Q: The target is an (S)-ureidoglycine aminohydrolase cupin domain-containing protein from Alphaproteobacteria.

Target sequence: MDFFRIIDAESVKPEAGAPAAERIEEGSPRTTTWVASETPDGKTIAGMWEATPGRWRVEYDEWESCTILSGISIVRSSGGAERTVRAGDSFVIEPGFRGTWEVVETTRKVFTVRLP

Starting minibinder: MDEEVRRAMRRLLEALDRAPEPDPDAYGAVSADEARRIIAYLVREGYLTPEEAEQHRRYGALVYSGHAEYLRRKKGAVIRRLRRLREVLREVLQ

Co-folded model of the target and the binder:
């Protein structure tokens, strides 16, 4: 169906990557992204993402909704607050967030991003 | 030009120069704030159009949030704009 899209790893072609090398603080994390949908204006993207253990700096100018499907990650604010996220957790990263994403156990999430 | 912005431009140019075909991960060499200041300077001085600036802000945003793979799917247009940015930075930093 053109107006109904499944977000899963079996029906969408994965794209492999890694955080930018300069931003990696620990480990050798690798990422995989499945982009299931993108709006015509390119500002809203929905998909699935997976990353292997490591820690890297992130800076958000966009809005992102996340639901963790598996694994364990720790999201830390540059102000010192941290939150451990696990399967079943849903959260939003608001524009202006600065901190790190750390993958403790390979983490898979469903996400929706809205670019500014 | 502010010296902090000049140093950030040098880091960004160095990252764009790592390979003949530049990669959006080059934005990882500067912070989000530094990228905004670079882009603002380049628009103010006439090196980039507002449309080009908007695209580069999007490239930075996706790199900083860890979604740069999305840009690699759109390869041709992204590569073309990164090549132009590289040439602009070479000119500015002469």
């Amino acid at each position: 169906m053109d107006f109904f899209r499944i977000i899963d790893a079996e029906s969408v072609k994965p794209e492999a990557g890694a955080p930018a090398a300069e931003r990696i603080e620990e480990g050798s994390p690798r990422t995989t992204t499945w982009v299931a949908s993108e709006t015509p204006d390119g500002k809203t993207i929905a998909g699935m993402w997976e990353a292997t253990p490591g820690r890297w700096r992130v800076e958000y100018d966009e809005w992102e909704s996340c639901t963790i499907l598996s694994g364990i990650s720790i999201v830390r604010s540059s102000g010192g607050a941290e939150r451990t996220v696990r399967a079943g957790d849903s959260f939003v990263i608001e524009p202006g967030f600065r901190g790190t994403w750390e993958v403790v156990e390979t983490t898979r999430k469903v996400f929706t991003v809205r670019l500014p | 030009m502010d010296e902090e912005v000049r140093r950030a431009m040098r880091r960004l140019l160095e990252a764009l120069d790592r390979a003949p075909e530049p990669d959006p991960d080059a934005y990882g060499a500067v912070s989000a704030d530094e990228a905004r200041r670079i882009i603002a300077y380049l628009v103010r001085e006439g090196y980039l159009t507002p449309e080009e600036a908007e695209q580069h802000r999007r490239y930075g945003a996706l790199v900083y949030s860890g979604h740069a793979e999305y840009l690699r799917r759109k390869k041709g247009a992204v590569i073309r704009r990164l090549r132009r940015l590289r040439e602009v930075l070479r000119e500015v930093l002469q």

A: All structures and binding effects here are computed predictions, with no experimental measurements behind them.

Q: What is the expected affinity change for the binder's His67Tyr mutant?

A: A large decrease. The loop histidine rests against target Trp49 and Phe111 and hydrogen-bonds to target Glu64. The mutant cannot be placed reliably, so its contacts offer no explanation.

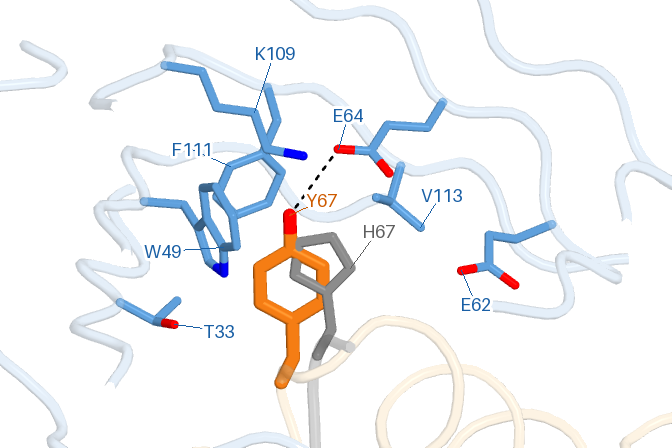
His67Tyr near target Trp49, Glu64 and Phe111, with the old side chain gray, the new orange and target residues blue. Dashes in these pictures mark polar contacts in a single prediction; only those that persist from model to model count as bonds in the text.

Q: Is Ala29Tyr/Arg58Trp/Ala61Phe predicted to bind more strongly?

A: No, it appears far weaker. Originally, binder Ala29 grazes target Glu22, binder Arg58 meets target Lys43, and binder Ala61 skims target Glu62. The aromatics may crowd these sites, but there is no dependable pose to check.

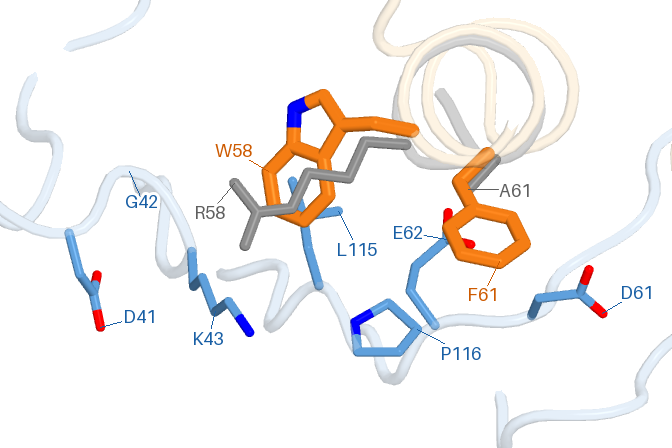
Arg58Trp and Ala61Phe near target Lys43, Glu62 and Leu115.

Q: Does Gly28Ile make a better or a worse binder?

A: A much worse one, by prediction. This helix 2 glycine brushes target Ala20, Glu22 and Arg23. A branched side chain may not fit, though the mutant's placement is uncertain.

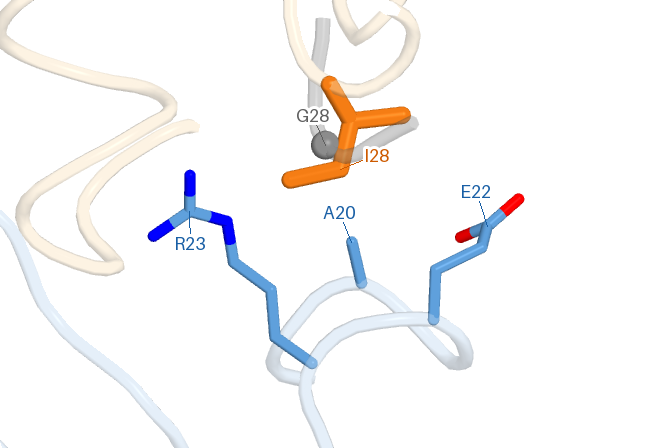
Gly28Ile beside target Ala20, Glu22 and Arg23.

Q: What is the net effect of Ala29Ser/Ala32Glu/Glu69Lys?

A: A large predicted loss in binding. Beforehand, binder Ala32 makes a backbone hydrogen bond to target Glu59, and binder Glu69 bonds to target Thr31. No trustworthy pose emerges, and no single swap can be blamed.

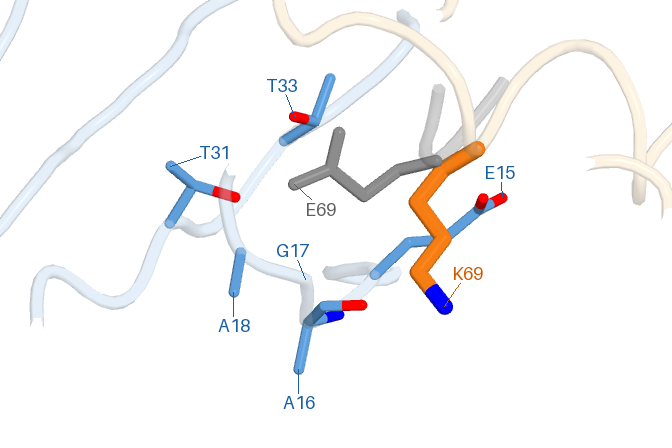
Glu69Lys near target Glu15, Ala16 and Thr31.

Q: What affinity change is expected for Arg73His?

A: A large decrease. The helix 5 arginine lies against target Glu15 and Val35. Histidine may lack the reach, but its position is unresolved. The starting design remains the running best.

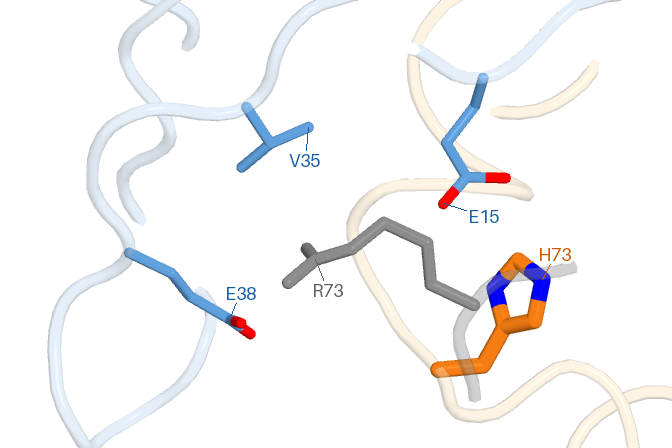
Arg73His laid onto the earlier design's pose, near target Glu15, Val35 and Glu38.

Q: Is Ala35Phe/Ala61Ser/Tyr64His predicted to bind more strongly?

A: Yes, and it becomes the running best. On binder helix 4, Ser61 gains a hydrogen bond to target Glu62, while His64 keeps tyrosine's contacts with target Arg23 and Glu59. Binder Phe35 makes no lasting target contact. The new bond may help, but no swap is isolated.

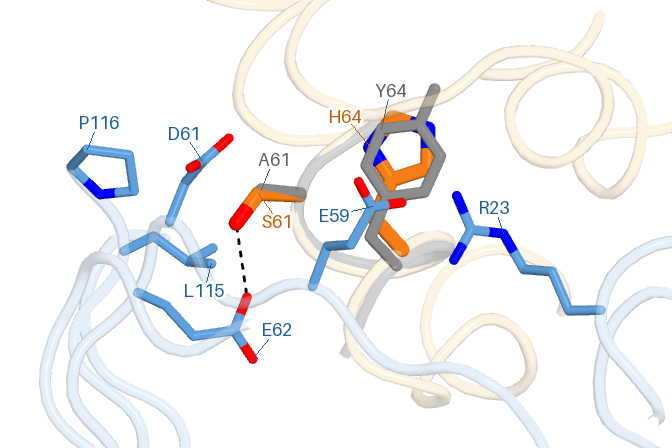
Tyr64His and Ala61Ser near target Arg23, Glu59 and Glu62.

Q: On this background, does His67Tyr make a better or a worse binder?

A: A better one, as modelled, and it is carried forward. Tyrosine keeps the contacts with target Trp49, Phe111 and Glu64, reaches target Val113 and hydrogen-bonds to target Lys109. Its ring and hydroxyl seem to suit this partly greasy, partly charged pocket. The earlier loss suggests that the benefit depends on the surrounding binder sequence.

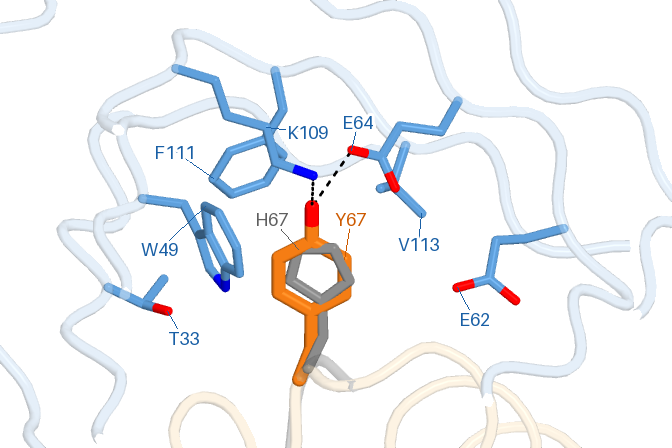
His67Tyr among target Trp49, Glu64, Lys109, Phe111 and Val113.

Q: What is the net effect of Leu62Phe/Tyr67Arg/Arg72Thr?

A: No net effect is predicted, so the running best stands. Binder Arg67 trades aromatic packing for salt bridges to target Glu62 and Glu64, near the target's positive Lys109. Binder Phe62 keeps leucine's contacts with target Ile45 and Leu115, and binder position 72 stays peripheral.

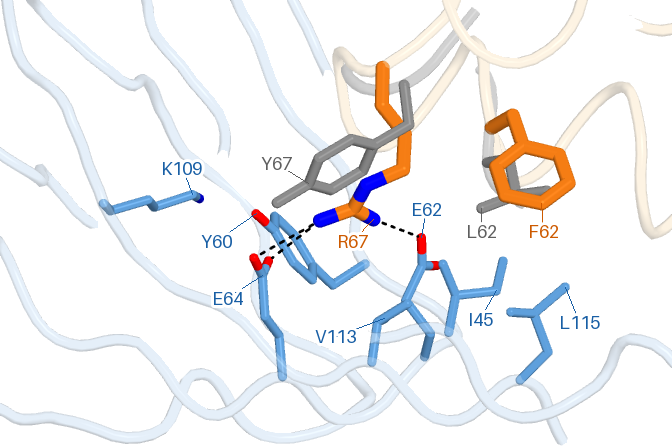
Tyr67Arg and Leu62Phe near target Glu62, Glu64, Lys109 and Leu115.

Q: What is the expected affinity change for Val30Ala/Glu69Ile/Arg73Lys?

A: A large decrease. Alanine loses valine's backbone hydrogen bond to target Arg23, isoleucine drops the bonds to target Thr31 and Thr33, and lysine loses target Val35 and a salt bridge to target Glu38. Any of these could contribute.

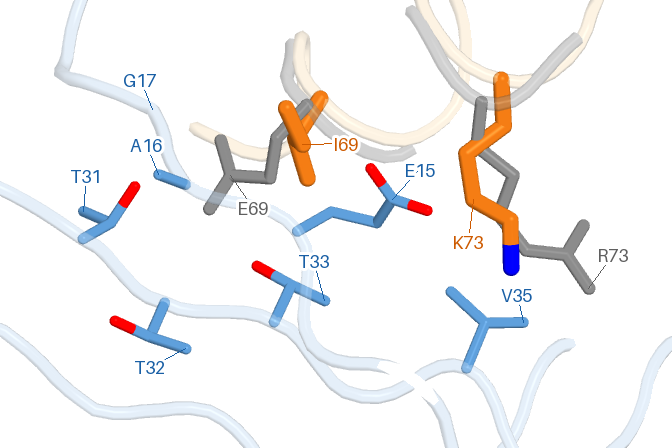
Glu69Ile and Arg73Lys near target Glu15, Thr31, Thr33 and Val35.

Q: Is Ala32Arg predicted to bind more strongly?

A: No, it appears far weaker. This helix 3 position keeps its backbone bond to target Glu59 and gains a salt bridge to target Asp61, but now approaches target Arg98. Repulsion there may outweigh the gain.

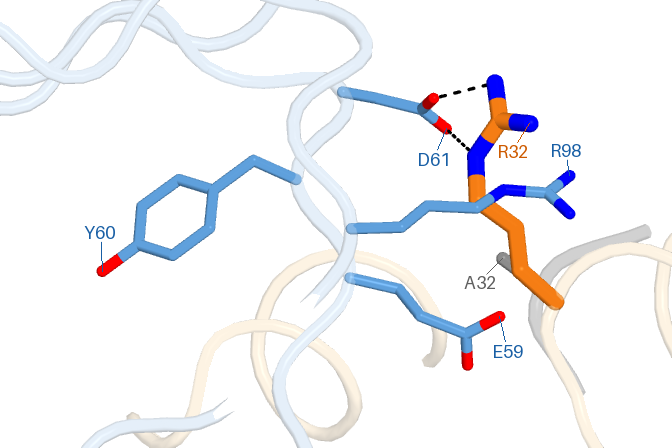
Ala32Arg near target Glu59, Asp61 and Arg98.

Q: Does Asp23Glu make a better or a worse binder?

A: A better one, by prediction, and it becomes the running best. Neither loop residue contacts the target consistently. Elsewhere, binder Glu69 settles against target Ala16, and binder Arg72 bonds to that residue's backbone. The effect is presumably indirect; the contacts do not show how it arises.

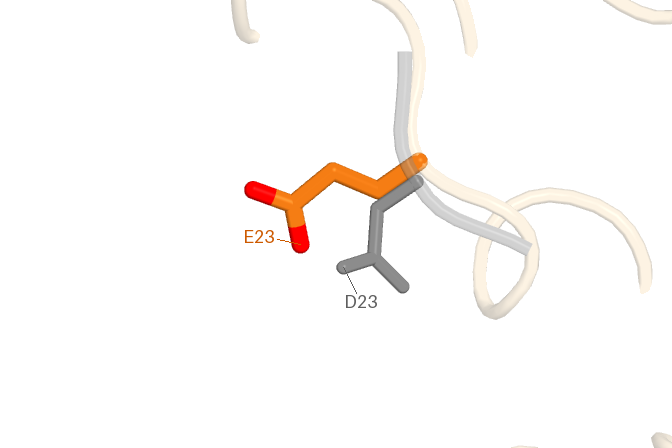
Asp23Glu, with no target residue close enough to draw.

Q: What is the net effect of Tyr67Arg alone?

A: A predicted net loss. Salt bridges to target Glu62 and Glu64 replace packing against target Trp49, Phe111 and Val113, and target Lys109 becomes a like-charged neighbor. The ring seems the better fit, and the accompanying swaps may have offset its loss earlier.

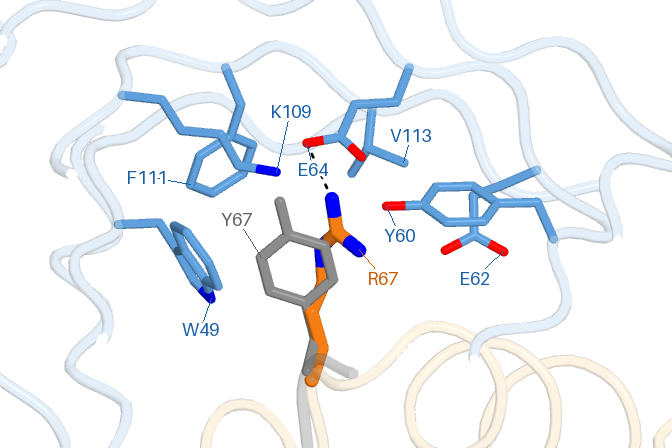
Tyr67Arg among target Trp49, Glu62, Glu64, Lys109 and Phe111.

Q: What affinity change is expected for Arg58Glu?

A: None to speak of, so it is not kept. Binder Glu58 and Glu54 form salt bridges with target Lys43, but arginine's hydrogen bond to the backbone of target Asp41 disappears. These changes may cancel.

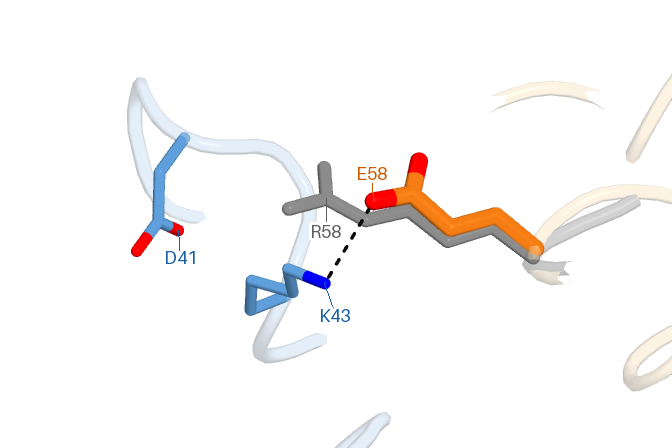
Arg58Glu beside target Asp41 and Lys43.

Q: Is Glu69Tyr predicted to bind more strongly?

A: No, it appears much weaker. The ring on helix 5 lies against target Thr33 and Val35, giving up glutamate's hydrogen bonds to target Thr31 and Thr33. Binder Arg73 also loses its bridge to target Glu38. Packing apparently cannot replace this polar network.

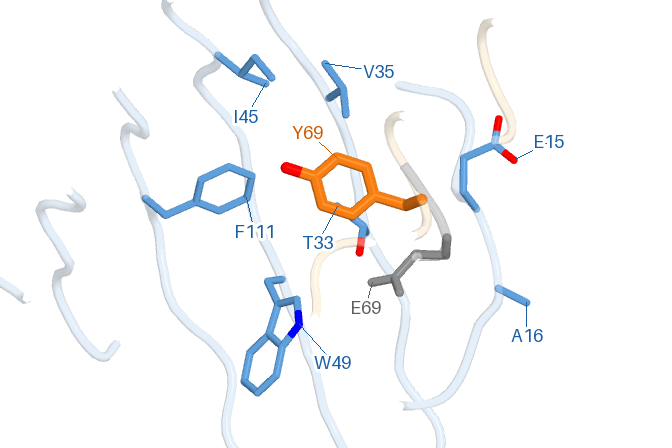
Glu69Tyr near target Glu15, Thr33 and Val35.

Q: Does Ala29Asp make a better or a worse binder?

A: A worse one, as computed. Alanine nestles against target Glu22, whereas aspartate hardly meets it, plausibly because the acids repel. Backbone bonds from binder Gly28 and His64 to target Arg23 also vanish.

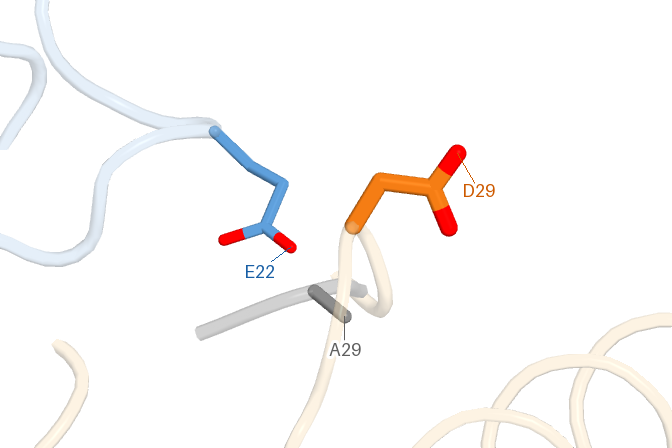
Ala29Asp beside target Glu22.

Q: What is the net effect of His64Val/Ala68Glu/Glu69Gln?

A: A large predicted loss. Valine loses histidine's backbone bond to target Arg23, although binder Glu68 gains bonds to target Ala18 and Thr31, and glutamine keeps those to target Thr31 and Thr33. Salt bridges from binder Asp33 to target Arg98 and binder Arg73 to target Glu38 break. Those losses may matter, but the swaps' effects cannot be separated.

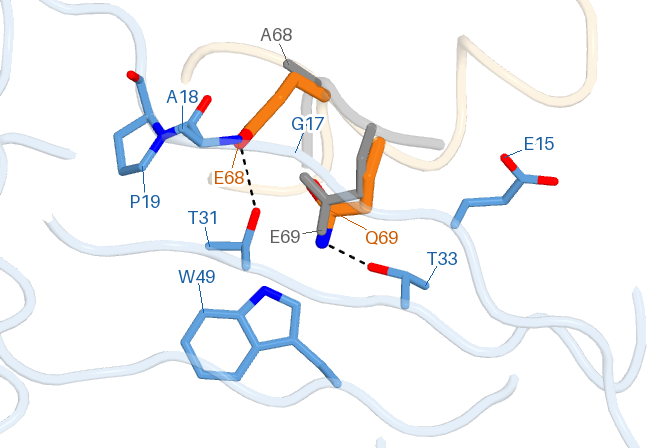
Glu69Gln and Ala68Glu near target Ala18, Thr31 and Thr33.

Q: What is the expected affinity change for Arg72Lys?

A: None to speak of, and the running best stays. Lysine preserves the hydrogen bond to the backbone of target Ala16 and adds contact with target Glu15. Either long, positive side chain seems adequate.

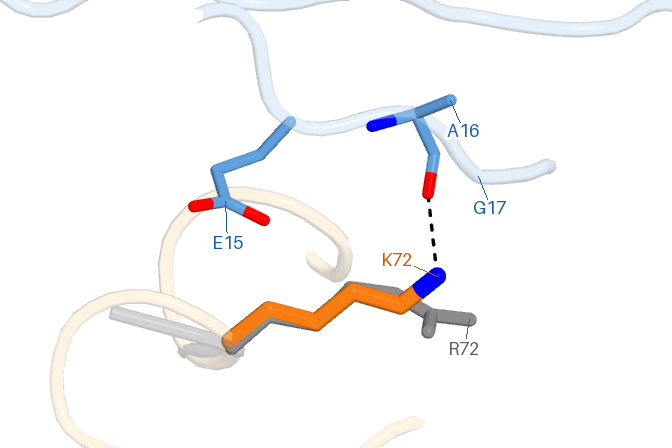
Arg72Lys near target Glu15, Ala16 and Gly17.

Q: Is Ser31His/Arg58Glu/Arg73Ile predicted to bind more strongly?

A: No, it appears weaker. Binder position 31 stays marginal, and binder Glu58 again pairs with target Lys43. Isoleucine still touches target Glu15 and Val35 but cannot bridge to target Glu38. That is a plausible cause, since Arg58Glu alone is neutral, though Ser31His may contribute.

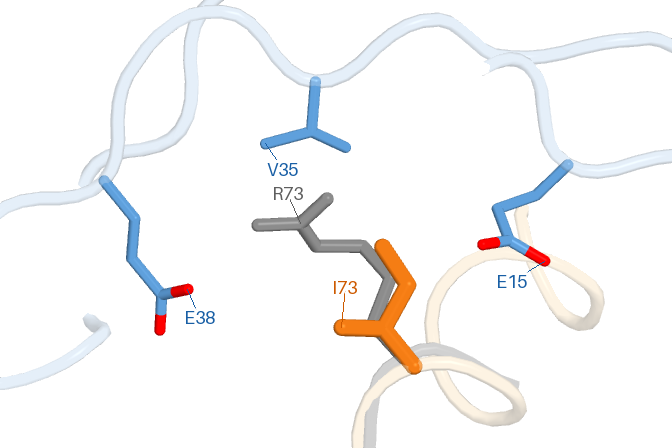
Arg73Ile near target Glu15, Val35 and Glu38.

Q: Which design is best overall?

A: The one carrying Asp23Glu/Ala35Phe/Ala61Ser/Tyr64His/His67Tyr. It is predicted to bind far better than the start, with a confidently modelled interface.

Final sequence: MDEEVRRAMRRLLEALDRAPEPEPDAYGAVSADEFRRIIAYLVREGYLTPEEAEQHRRYGSLVHSGYAEYLRRKKGAVIRRLRRLREVLREVLQ

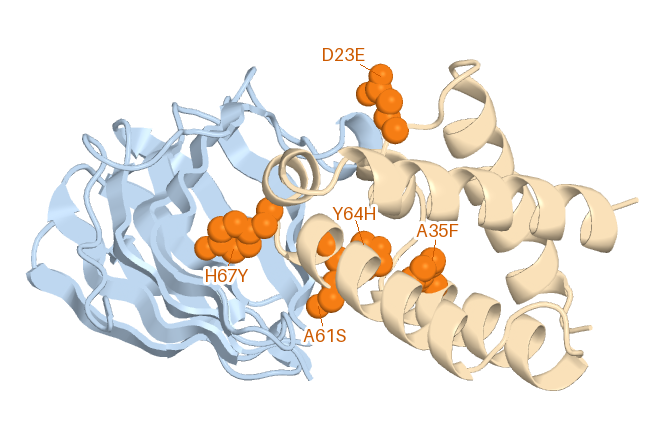
The final complex, with the target pale blue, the binder pale orange and side chains that differ from the start as orange spheres.

Q: What does this target want from a binder?

A: The predictions favor tyrosine at binder position 67, its ring against target Trp49, Phe111 and Val113 and its hydroxyl bonded to target Glu64 and Lys109. That advantage appears only after Ala35Phe/Ala61Ser/Tyr64His. Nearby, binder Ser61 and Ser65 offer small polar groups to target Glu62, while binder His64 pairs backbone to backbone with target Glu59.

On helix 5, they favor Glu69 for hydrogen bonds to target Thr31 and Thr33, and Arg73 for the length and charge to span target Glu15, Val35 and Glu38. They also favor keeping binder Gly28, Ala29 and Ala32 small, and glutamate at binder position 23, away from the interface. Binder position 58 tolerates glutamate, and 72 tolerates lysine.

They disfavor bulk at binder position 28, an acid beside target Glu22, added positive charge near target Arg98, and trading helix 5's polar contacts for hydrophobic ones.